The patch of protein we had to grip posed two chemical problems at once. Much of it was greasy, with Val5, Val8, Leu53, Val88, Val116, Val117 and Leu118, but acids sat close by at Asp52, Glu55 and Glu58. A binder had to bury nonpolar surface there and also answer negative charge. The target was a fluoroacetyl-CoA-specific thioesterase-like domain-containing protein from Bacillota, and the binder was a nanobody, which meets its target mostly through three loops, CDR1 to CDR3. The structures and the binding outcomes in this talk were all computed, not measured.

The target's sequence was: MKTAVGEVQGEALTLVNTTNTAIAAESGSLPVLGTPFMLALMEKATCEAVADLLENDETTVGTAMNITHIKASAIGEVITAKAILTEVDGRKLTFHVTARNDKNELVGSGTVERFVVLAEKFLRKVEGK

The starting nanobody, our first running best, was: EVQLVESGGGLVQAGGSLRLSCAASGRTSSIRVMGWFRQAPGKERTFVARIYMKSGKTYYADSVKGRFTISRDNAKNTVYLQMNSLKPEDTAIYYCAALTLSSSEGGSTYWGQGTQVTVSS

Structure prediction before any mutation:
């Protein structure tokens, strides 16, 4: 439960369109931003938050997410996700994430955990090599 | 396993300048971000400035932009806070902080003991 130095943070944005709806994700039947895509945008924000912390051979992998999606977003809306690094515990990084529309209304929030790994070594382990 | 030692605090008149230093020792190669926080009497510790060790990018609290400059000397494992145009509102204990991170050793956050800055009117 340690605060990161200087509120290390990142953001990402997307336009809601036919490619990132609940229909497109097969996660619902309405033409609104799919919850899996909102989470993917939040993860992208966490990646941006830590990019400058990583050495050339390092990356992070997502390991846990706990989010709520409380407001629907229609096709044509712009959604911005922000991620703030809230804790570093060994190789585990914990972020507070939010998503907001262009009226600055909260559409989702929660926590994301990422783990720092060596990219090549991680892939070799996954591939059984 | 990282230790941070601040220095350079003191008493200065409003409008004056002061330079703080923070020397890091121990496993300094894993330090990815260093920064400064301050705590005025009776108030919570607040962010002042940070610098990313690899890229050199800097960020500042709105209250100090244009007056304070954070910089680094990687050879000495030291960061500096140049404080110009000081105001009585800048009076606080200034703390150095560091964030360590690596894929093999993980990371943590470290704090110095603080150095007092007093700005008289």
């Amino acid at each position: 439960m340690k605060t990161a130095v200087g509120e290390v943070q990142g953001e990402a944005l997307t336009l809601v369109n036919t490619t990132n709806t609940a229909i497109a994700a097969e996660s619902g039947s309405l033409p609104v931003l799919g919850t899996p895509f909102m989470l993917a945008l939040m993860e992208k924000a966490t990646c941006e938050a830590v990019a400058d912390l990583l050495e050339n051979d390092e990356t992070t992998v997502g390991t846990a997410m706990n989010i709520t999606h409380i407001k629907a977003s229609a096709i044509g809306e712009v959604i911005t996700a922000k991620a703030i690094l809230t804790e570093v515990d060994g190789r585990k990084l914990t972020f507070h994430v939010t998503a907001r529309n262009d009226k600055n209304e909260l559409v989702g929030s929660g926590t994301v955990e990422r783990f720092v790994v060596l990219a090549e070594k991680f892939l070799r382990k996954v591939e059984g090599k | 396993e990282v230790q941070l030692v601040e220095s350079g605090g003191g008493l200065v008149q409003a409008g004056g300048s002061l330079r703080l230093s923070c020397a890091a020792s121990g496993r300094t190669s894993s330090i990815r971000v260093m920064g400064w926080f301050r705590q005025a009497p009776g108030k919570e510790r607040t962010f002042v400035a940070r610098i990313y060790m690899k890229s050199g990018k800097t960020y500042y609290a709105d209250s100090v932009k244009g007056r304070f400059t954070i910089s680094r000397d990687n050879a000495k494992n030291t960061v500096y806070l140049q404080m110009n145009s000081l105001k009585p509102e800048d009076t606080a204990i200034y703390y150095c902080a560091a964030l360590t991170l690596s894929s093999s050793e993980g990371g943590s956050t470290y704090w110095g003991q603080g150095t007092q800055v007093t700005v008289s009117s």

Residues were numbered sequentially along each chain, not by an antibody scheme. In the starting model, the binder's Arg32 paired with the target's Glu55 and Glu58, Lys57 paired with Asp52, and CDR3 lay against the nonpolar surface.

The first design carried p.Leu99Tyr, in CDR3. The p.Leu99Tyr variant's affinity probably sank far below the running best, so Leu99 stayed. That leucine had packed against the target's Val5 and Val88. The tyrosine model gave no trustworthy placement, so its contacts could not be read. Perhaps a larger, partly polar ring suited this nonpolar spot poorly.

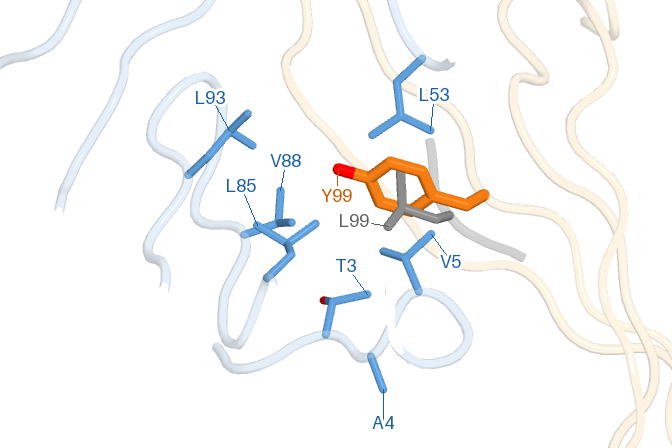
Close-up of p.Leu99Tyr, with the old side chain in gray, the new one in orange and target residues including Val5, Leu53 and Val88 in blue. Each close-up shows one of several predicted models, with close polar atoms joined by dashes; the text follows the consensus of the predictions, so the two can differ.

The second design paired p.Arg32His in CDR1 with p.Ser102Met in CDR3. Should the pair have been adopted, the target would, by prediction, have been held much more weakly; it was dropped. Arg32 had formed salt bridges with Glu55 and Glu58, and its side chain had hydrogen-bonded to the backbone of Leu53. Ser102 had made only light contact with Glu58, Arg91 and Val116. No reliable pose emerged. Histidine carries less positive charge than arginine near neutral pH, which may have hurt, but the two mutations were never separated here.

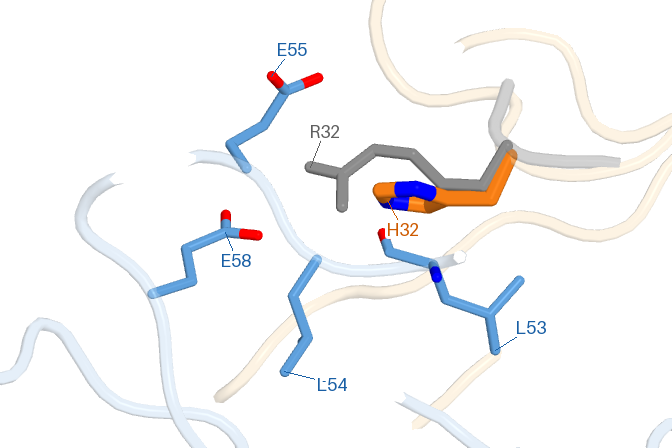
Close-up of p.Arg32His laid onto the earlier design's pose, near the target's Leu53, Glu55 and Glu58.

Next came p.Tyr52Glu, in CDR2. In the model, this variant behaved as a badly compromised binder, and the running best stood. Tyr52 had packed on the target's Asp52 and Leu53; the two residues numbered 52 belong to different chains. The glutamate version could not be placed with confidence. A likely reason is charge: the mutation swapped an aromatic ring for an acid right beside another acid.

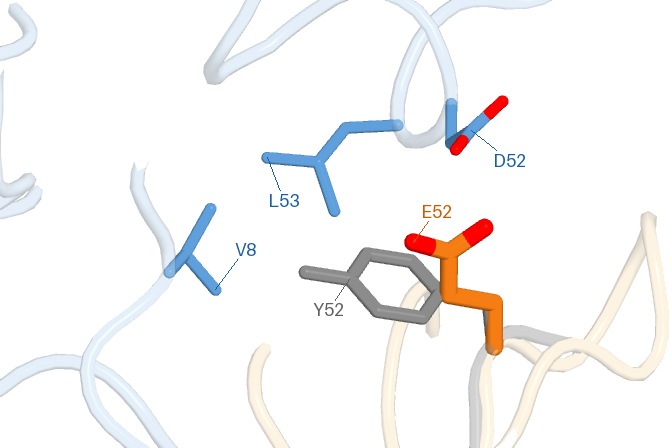
Close-up of p.Tyr52Glu laid onto the earlier design's pose, beside the target's Asp52 and Leu53.

We returned to position 99 with p.Leu99Ile. Bottom line on p.Leu99Ile: improved binding, by prediction, and it became the running best. Isoleucine kept the packing on Val5 and Val88 and added Ala4. Nearby, the binder's Phe37 gained contact with Gly6, while Ser103 lost a backbone hydrogen bond to Arg91. The change swapped one aliphatic side chain for another of the same size, so its different branching may simply have fitted better.

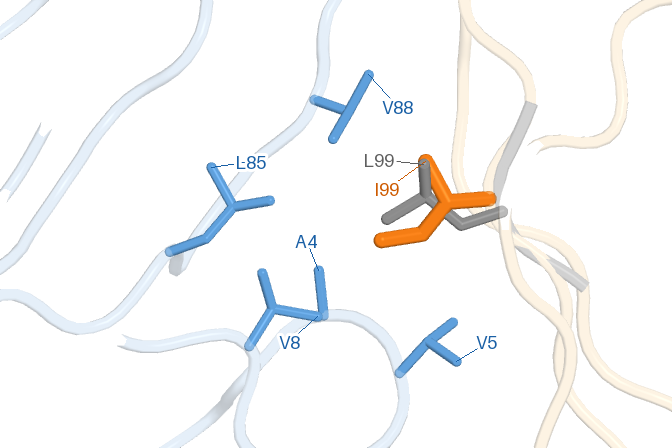
Close-up of p.Leu99Ile, with the target's Ala4, Val5 and Val88 among the residues drawn.

The following design carried p.Leu101Val, also in CDR3. p.Leu101Val against the target: strongly unfavorable, the calculation said, and leucine was retained. In the running best, Leu101 had packed on Val116. The valine variant yielded no dependable pose. Both side chains are nonpolar, and the contacts did not explain so large a loss.

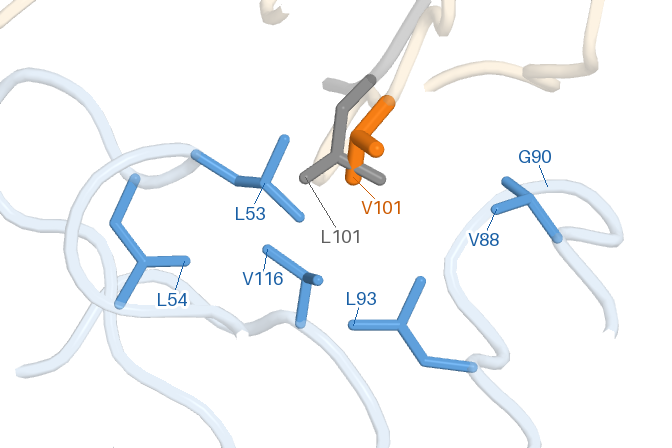
Close-up of p.Leu101Val, with target residues including Leu53, Val88 and Val116.

Then came p.Tyr52Trp. Its affinity probably sank far below the running best, and Tyr52 remained. Tyrosine had rested on Asp52 and Leu53, and again the model could not settle the replacement. Tryptophan is aromatic too, so aromaticity alone was evidently not enough in these predictions; its greater bulk may have been the trouble.

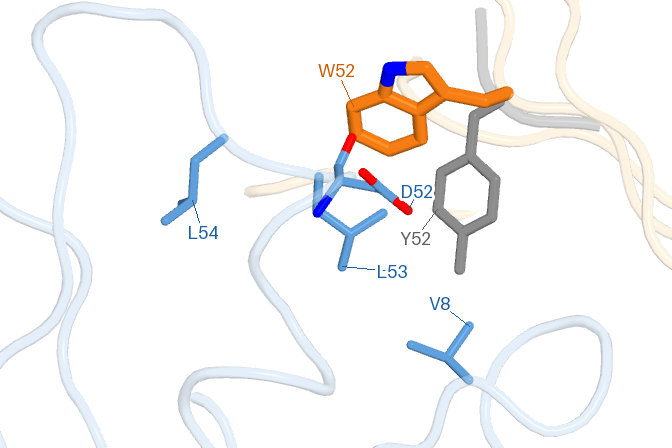
Close-up of p.Tyr52Trp laid onto the earlier design's pose, near the target's Val8, Asp52 and Leu53.

At the heart of CDR3, we looked at p.Ser103Ala. Should it be adopted, the model said, the target would be held more tightly, and it was carried forward. Ser103 had packed on Val117 and Leu118. Ala103 touched those two plus Glu58 and Val116, and its backbone hydrogen-bonded to Glu58 and Arg91. Losing a polar hydroxyl next to valines and a leucine plausibly helped.

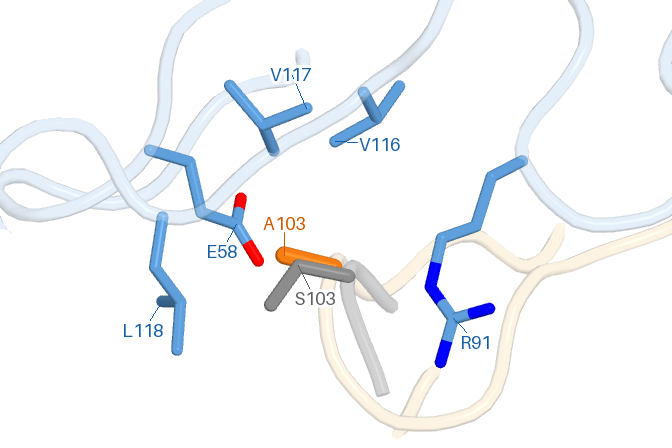
Close-up of p.Ser103Ala, facing the target's Glu58, Arg91, Val116, Val117 and Leu118.

CDR1 came up again with p.Arg32Met. This variant behaved, in the prediction, as a severely compromised binder, and Arg32 was kept. The arginine had held its salt bridges to Glu55 and Glu58 and its hydrogen bond to the backbone of Leu53. Methionine left us without a credible pose. It is uncharged, so it could not have replaced those salt bridges, and that probably mattered.

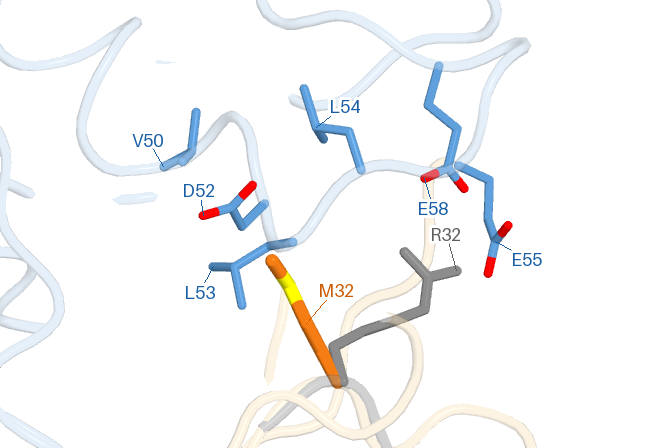
Close-up of p.Arg32Met laid onto the earlier design's pose, near the target's Leu53, Glu55 and Glu58.

Another double design joined p.Arg50Ser in CDR2 to p.Gly107Pro in CDR3. Bottom line on the pair: much poorer predicted binding, and neither mutation was kept. Arg50 had hydrogen-bonded through its side chain to the backbone of Gly6 and Glu7 and packed on Gly6 and Val8. Gly107 had shared a backbone-to-backbone hydrogen bond with the target's Gly90. The pose was lost. Serine is too short to copy arginine's reach, and proline is rigid and has no backbone N–H, so either could have contributed; we could not apportion the blame.

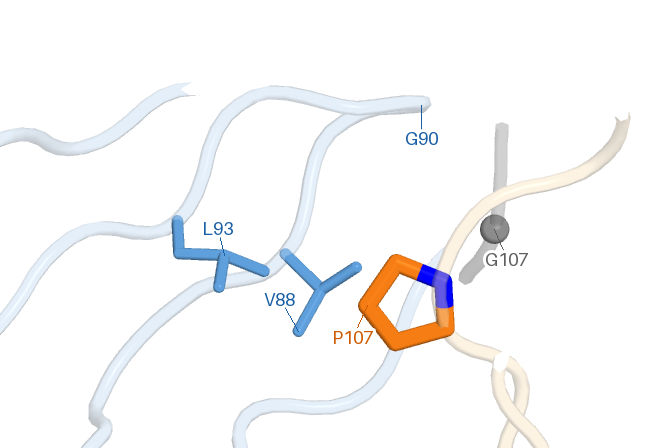
Close-up of p.Gly107Pro, with the target's Val88, Gly90 and Leu93.

The next mutation was p.Ser102Trp. Against the target it was predicted to be strongly unfavorable, and Ser102 stayed. That serine had only grazed Glu58, Arg91 and Val116. With tryptophan, no placement could be trusted. A small side chain had become a very large one, and a clash is a reasonable guess.

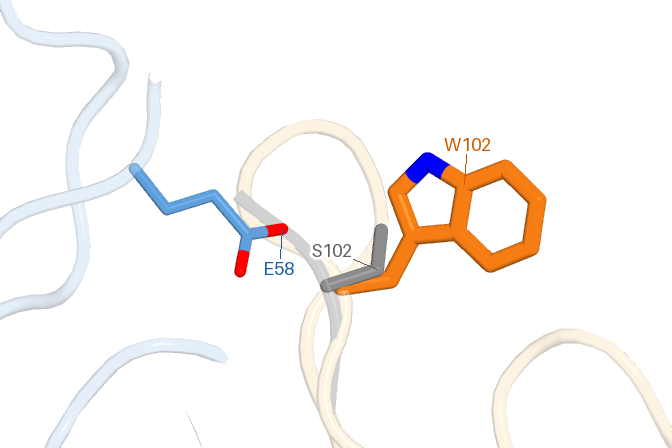
Close-up of p.Ser102Trp, with the target's Glu58.

Further along CDR3, p.Ser104Ala was modelled. The variant's affinity probably stayed about level with the running best, so the serine was retained. Ser104 had made a backbone hydrogen bond to Arg91. Ala104 kept no steady contact, although the binder's Val33 now reached Val5. The lost bond seemed to count for little.

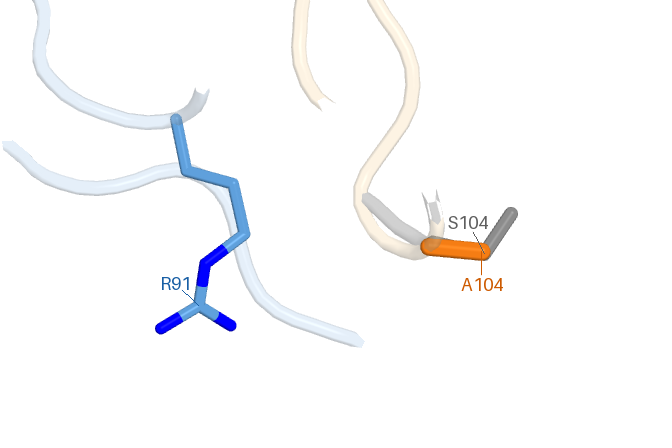
Close-up of p.Ser104Ala, with the target's Arg91.

We then saw p.Arg50Lys together with p.Ser104Asp. Should the pair be adopted, the target would be held about equally tightly, according to the prediction, and the running best did not change. Lys50 kept a side-chain hydrogen bond to the backbone of Glu7 but lost the one to Gly6 and the packing on Gly6 and Val8. Asp104 brushed Leu118. Phe37 exchanged Val5 for Glu7, and Lys57 no longer packed on Asp52. Lysine preserved the positive charge at position 50, which may be why the pair was tolerated.

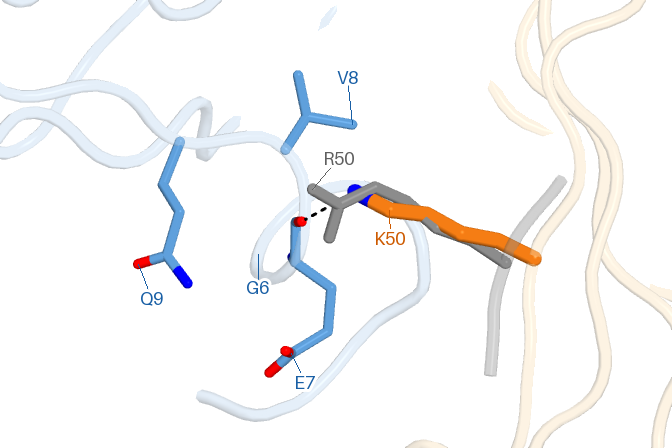
Close-up of p.Arg50Lys, near the target's Gly6, Glu7 and Val8.

Back in CDR1, the mutation was p.Val33Ala. In the model, it behaved as an improved binder and became the running best. Val33 had packed on Leu53; Ala33 made only slight contact there, and Leu101 also let go of Leu53. Fewer contacts with a better prediction is a puzzle, and the contacts did not solve it.

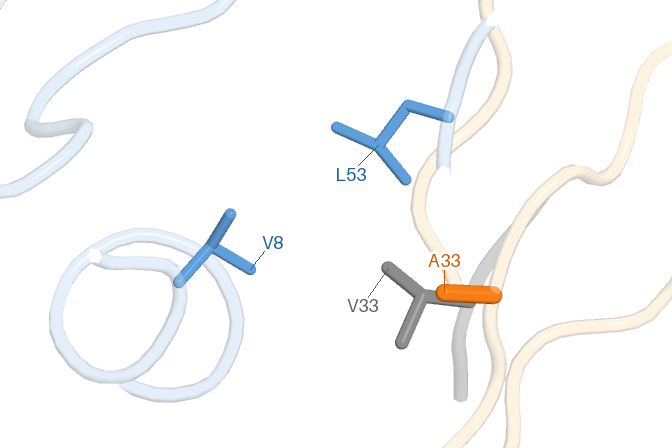
Close-up of p.Val33Ala, with the target's Val8 and Leu53.

The following design, p.Ala103Ser, reversed an earlier change. Bottom line on p.Ala103Ser: poorer predicted binding, so alanine stayed. Ala103 had made a backbone hydrogen bond to Glu58 and packed on Glu58, Val116, Val117 and Leu118. Ser103 kept only Leu118, while Leu101 regained Leu53. As before, the hydroxyl probably sat badly against this nonpolar stretch.

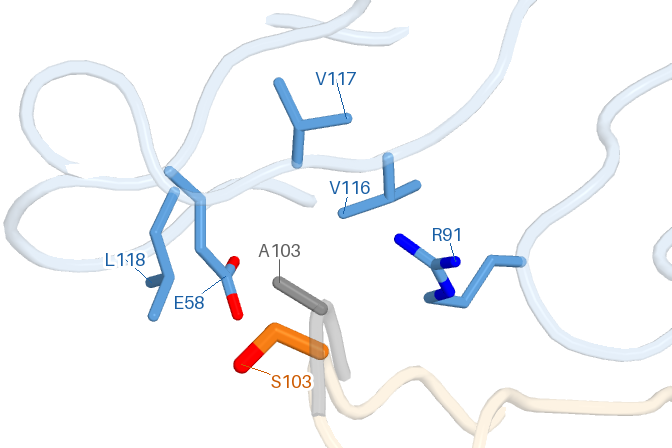
Close-up of p.Ala103Ser, facing the target's Glu58, Arg91, Val116, Val117 and Leu118.

Next, p.Tyr59Glu in CDR2 arrived with p.Leu101Val in CDR3. Against the target, the pair was predicted to be favorable, and both mutations were carried forward. Tyr59 had lightly touched Asp52; Glu59 lightly touched Glu7. Leu101 had packed on Leu93 and Val116, and Val101 kept Val116. Thr109 moved from Val5 to Ala4, which Trp111 also reached. Valine at 101 had fared badly alone in an earlier background, so its partner, the intervening changes, or both may have mattered. The contacts did not tell us which.

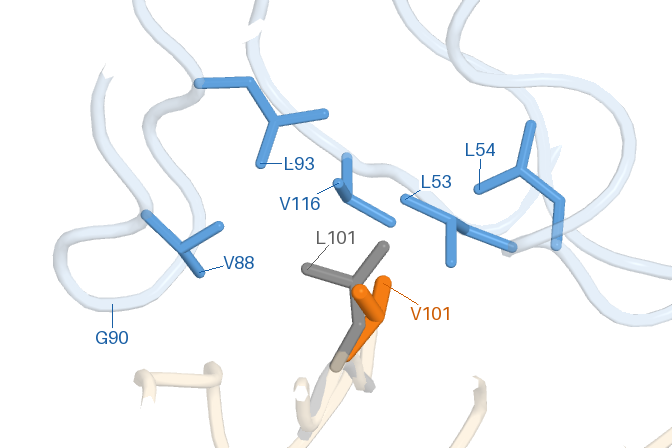
Close-up of p.Leu101Val in the design that also carried p.Tyr59Glu, with target residues including Leu93 and Val116.

Position 101 was then changed again, by p.Val101Pro. The variant's affinity probably sank far below the running best, and valine remained. Val101 had packed on Val116; Pro101 packed on Leu53 and Val88 instead, and Thr109 lost Val88. Proline's rigid backbone may have disturbed the loop.

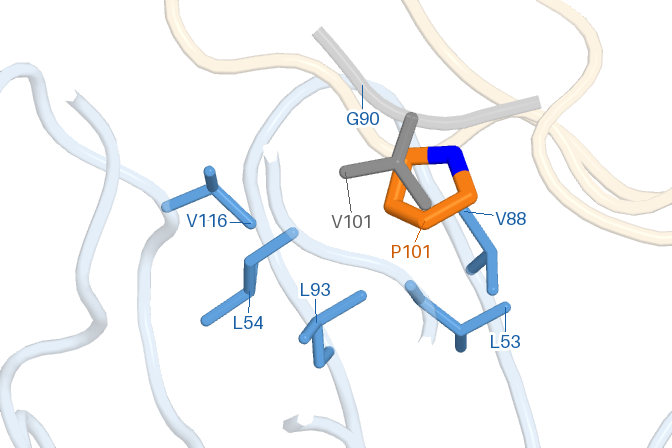
Close-up of p.Val101Pro, with target residues including Leu53, Val88 and Val116.

Another CDR3 pair followed, p.Ala98Tyr with p.Ser108Met. Should they be adopted, the target would, by prediction, be held more weakly, so they were left out. Ala98 had lightly touched Ala4, and Tyr98 found no steady partner. Position 108 grazed Val88 before and after, while Thr109 lost its packing there. Added bulk may have shifted the loop, but the pair was not separated.

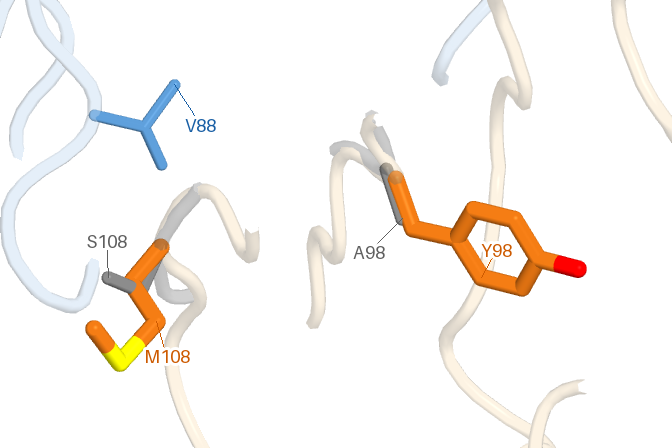
Close-up of p.Ser108Met and p.Ala98Tyr, with the target's Val88.

The overall best was therefore the design carrying p.Val33Ala, p.Tyr59Glu, p.Leu99Ile, p.Leu101Val and p.Ser103Ala, predicted to bind far better than the start: EVQLVESGGGLVQAGGSLRLSCAASGRTSSIRAMGWFRQAPGKERTFVARIYMKSGKTEYADSVKGRFTISRDNAKNTVYLQMNSLKPEDTAIYYCAAITVSASEGGSTYWGQGTQVTVSS

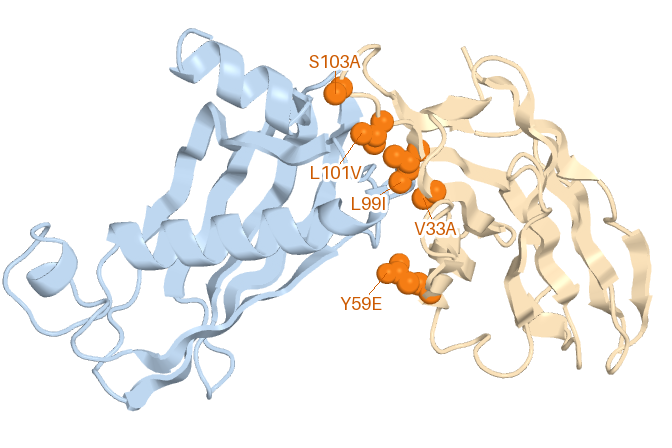
The whole final complex, with the target in pale blue, the binder in pale orange and the side chains that differ from the start as orange spheres.

So what did this target seem to want? The predictions favored a positive charge at binder position 32, facing Glu55 and Glu58: methionine failed there alone, and histidine failed in a pair. They favored tyrosine at 52, over both an acid and a larger ring. In CDR3 they favored isoleucine at 99, against Val5 and its neighbors, and alanine at 103, against Val116, Val117 and Leu118; serine came out behind at 103 in both comparisons. Alanine was preferred to valine at 33, for reasons we could not see.

Other lessons were looser. Valine at 101 was accepted alongside Glu59 but not in the earlier background, and proline there was poor. Position 50 tolerated lysine in a pair, while serine belonged to a pair that failed with proline at 107, so keeping a long, positive side chain at 50 and glycine at 107 looked prudent. Position 104 was forgiving. The predictions advised against tryptophan at 102, and gave reason for caution about bulk at 98 and 108. Whether any of these designs truly binds remained unknown.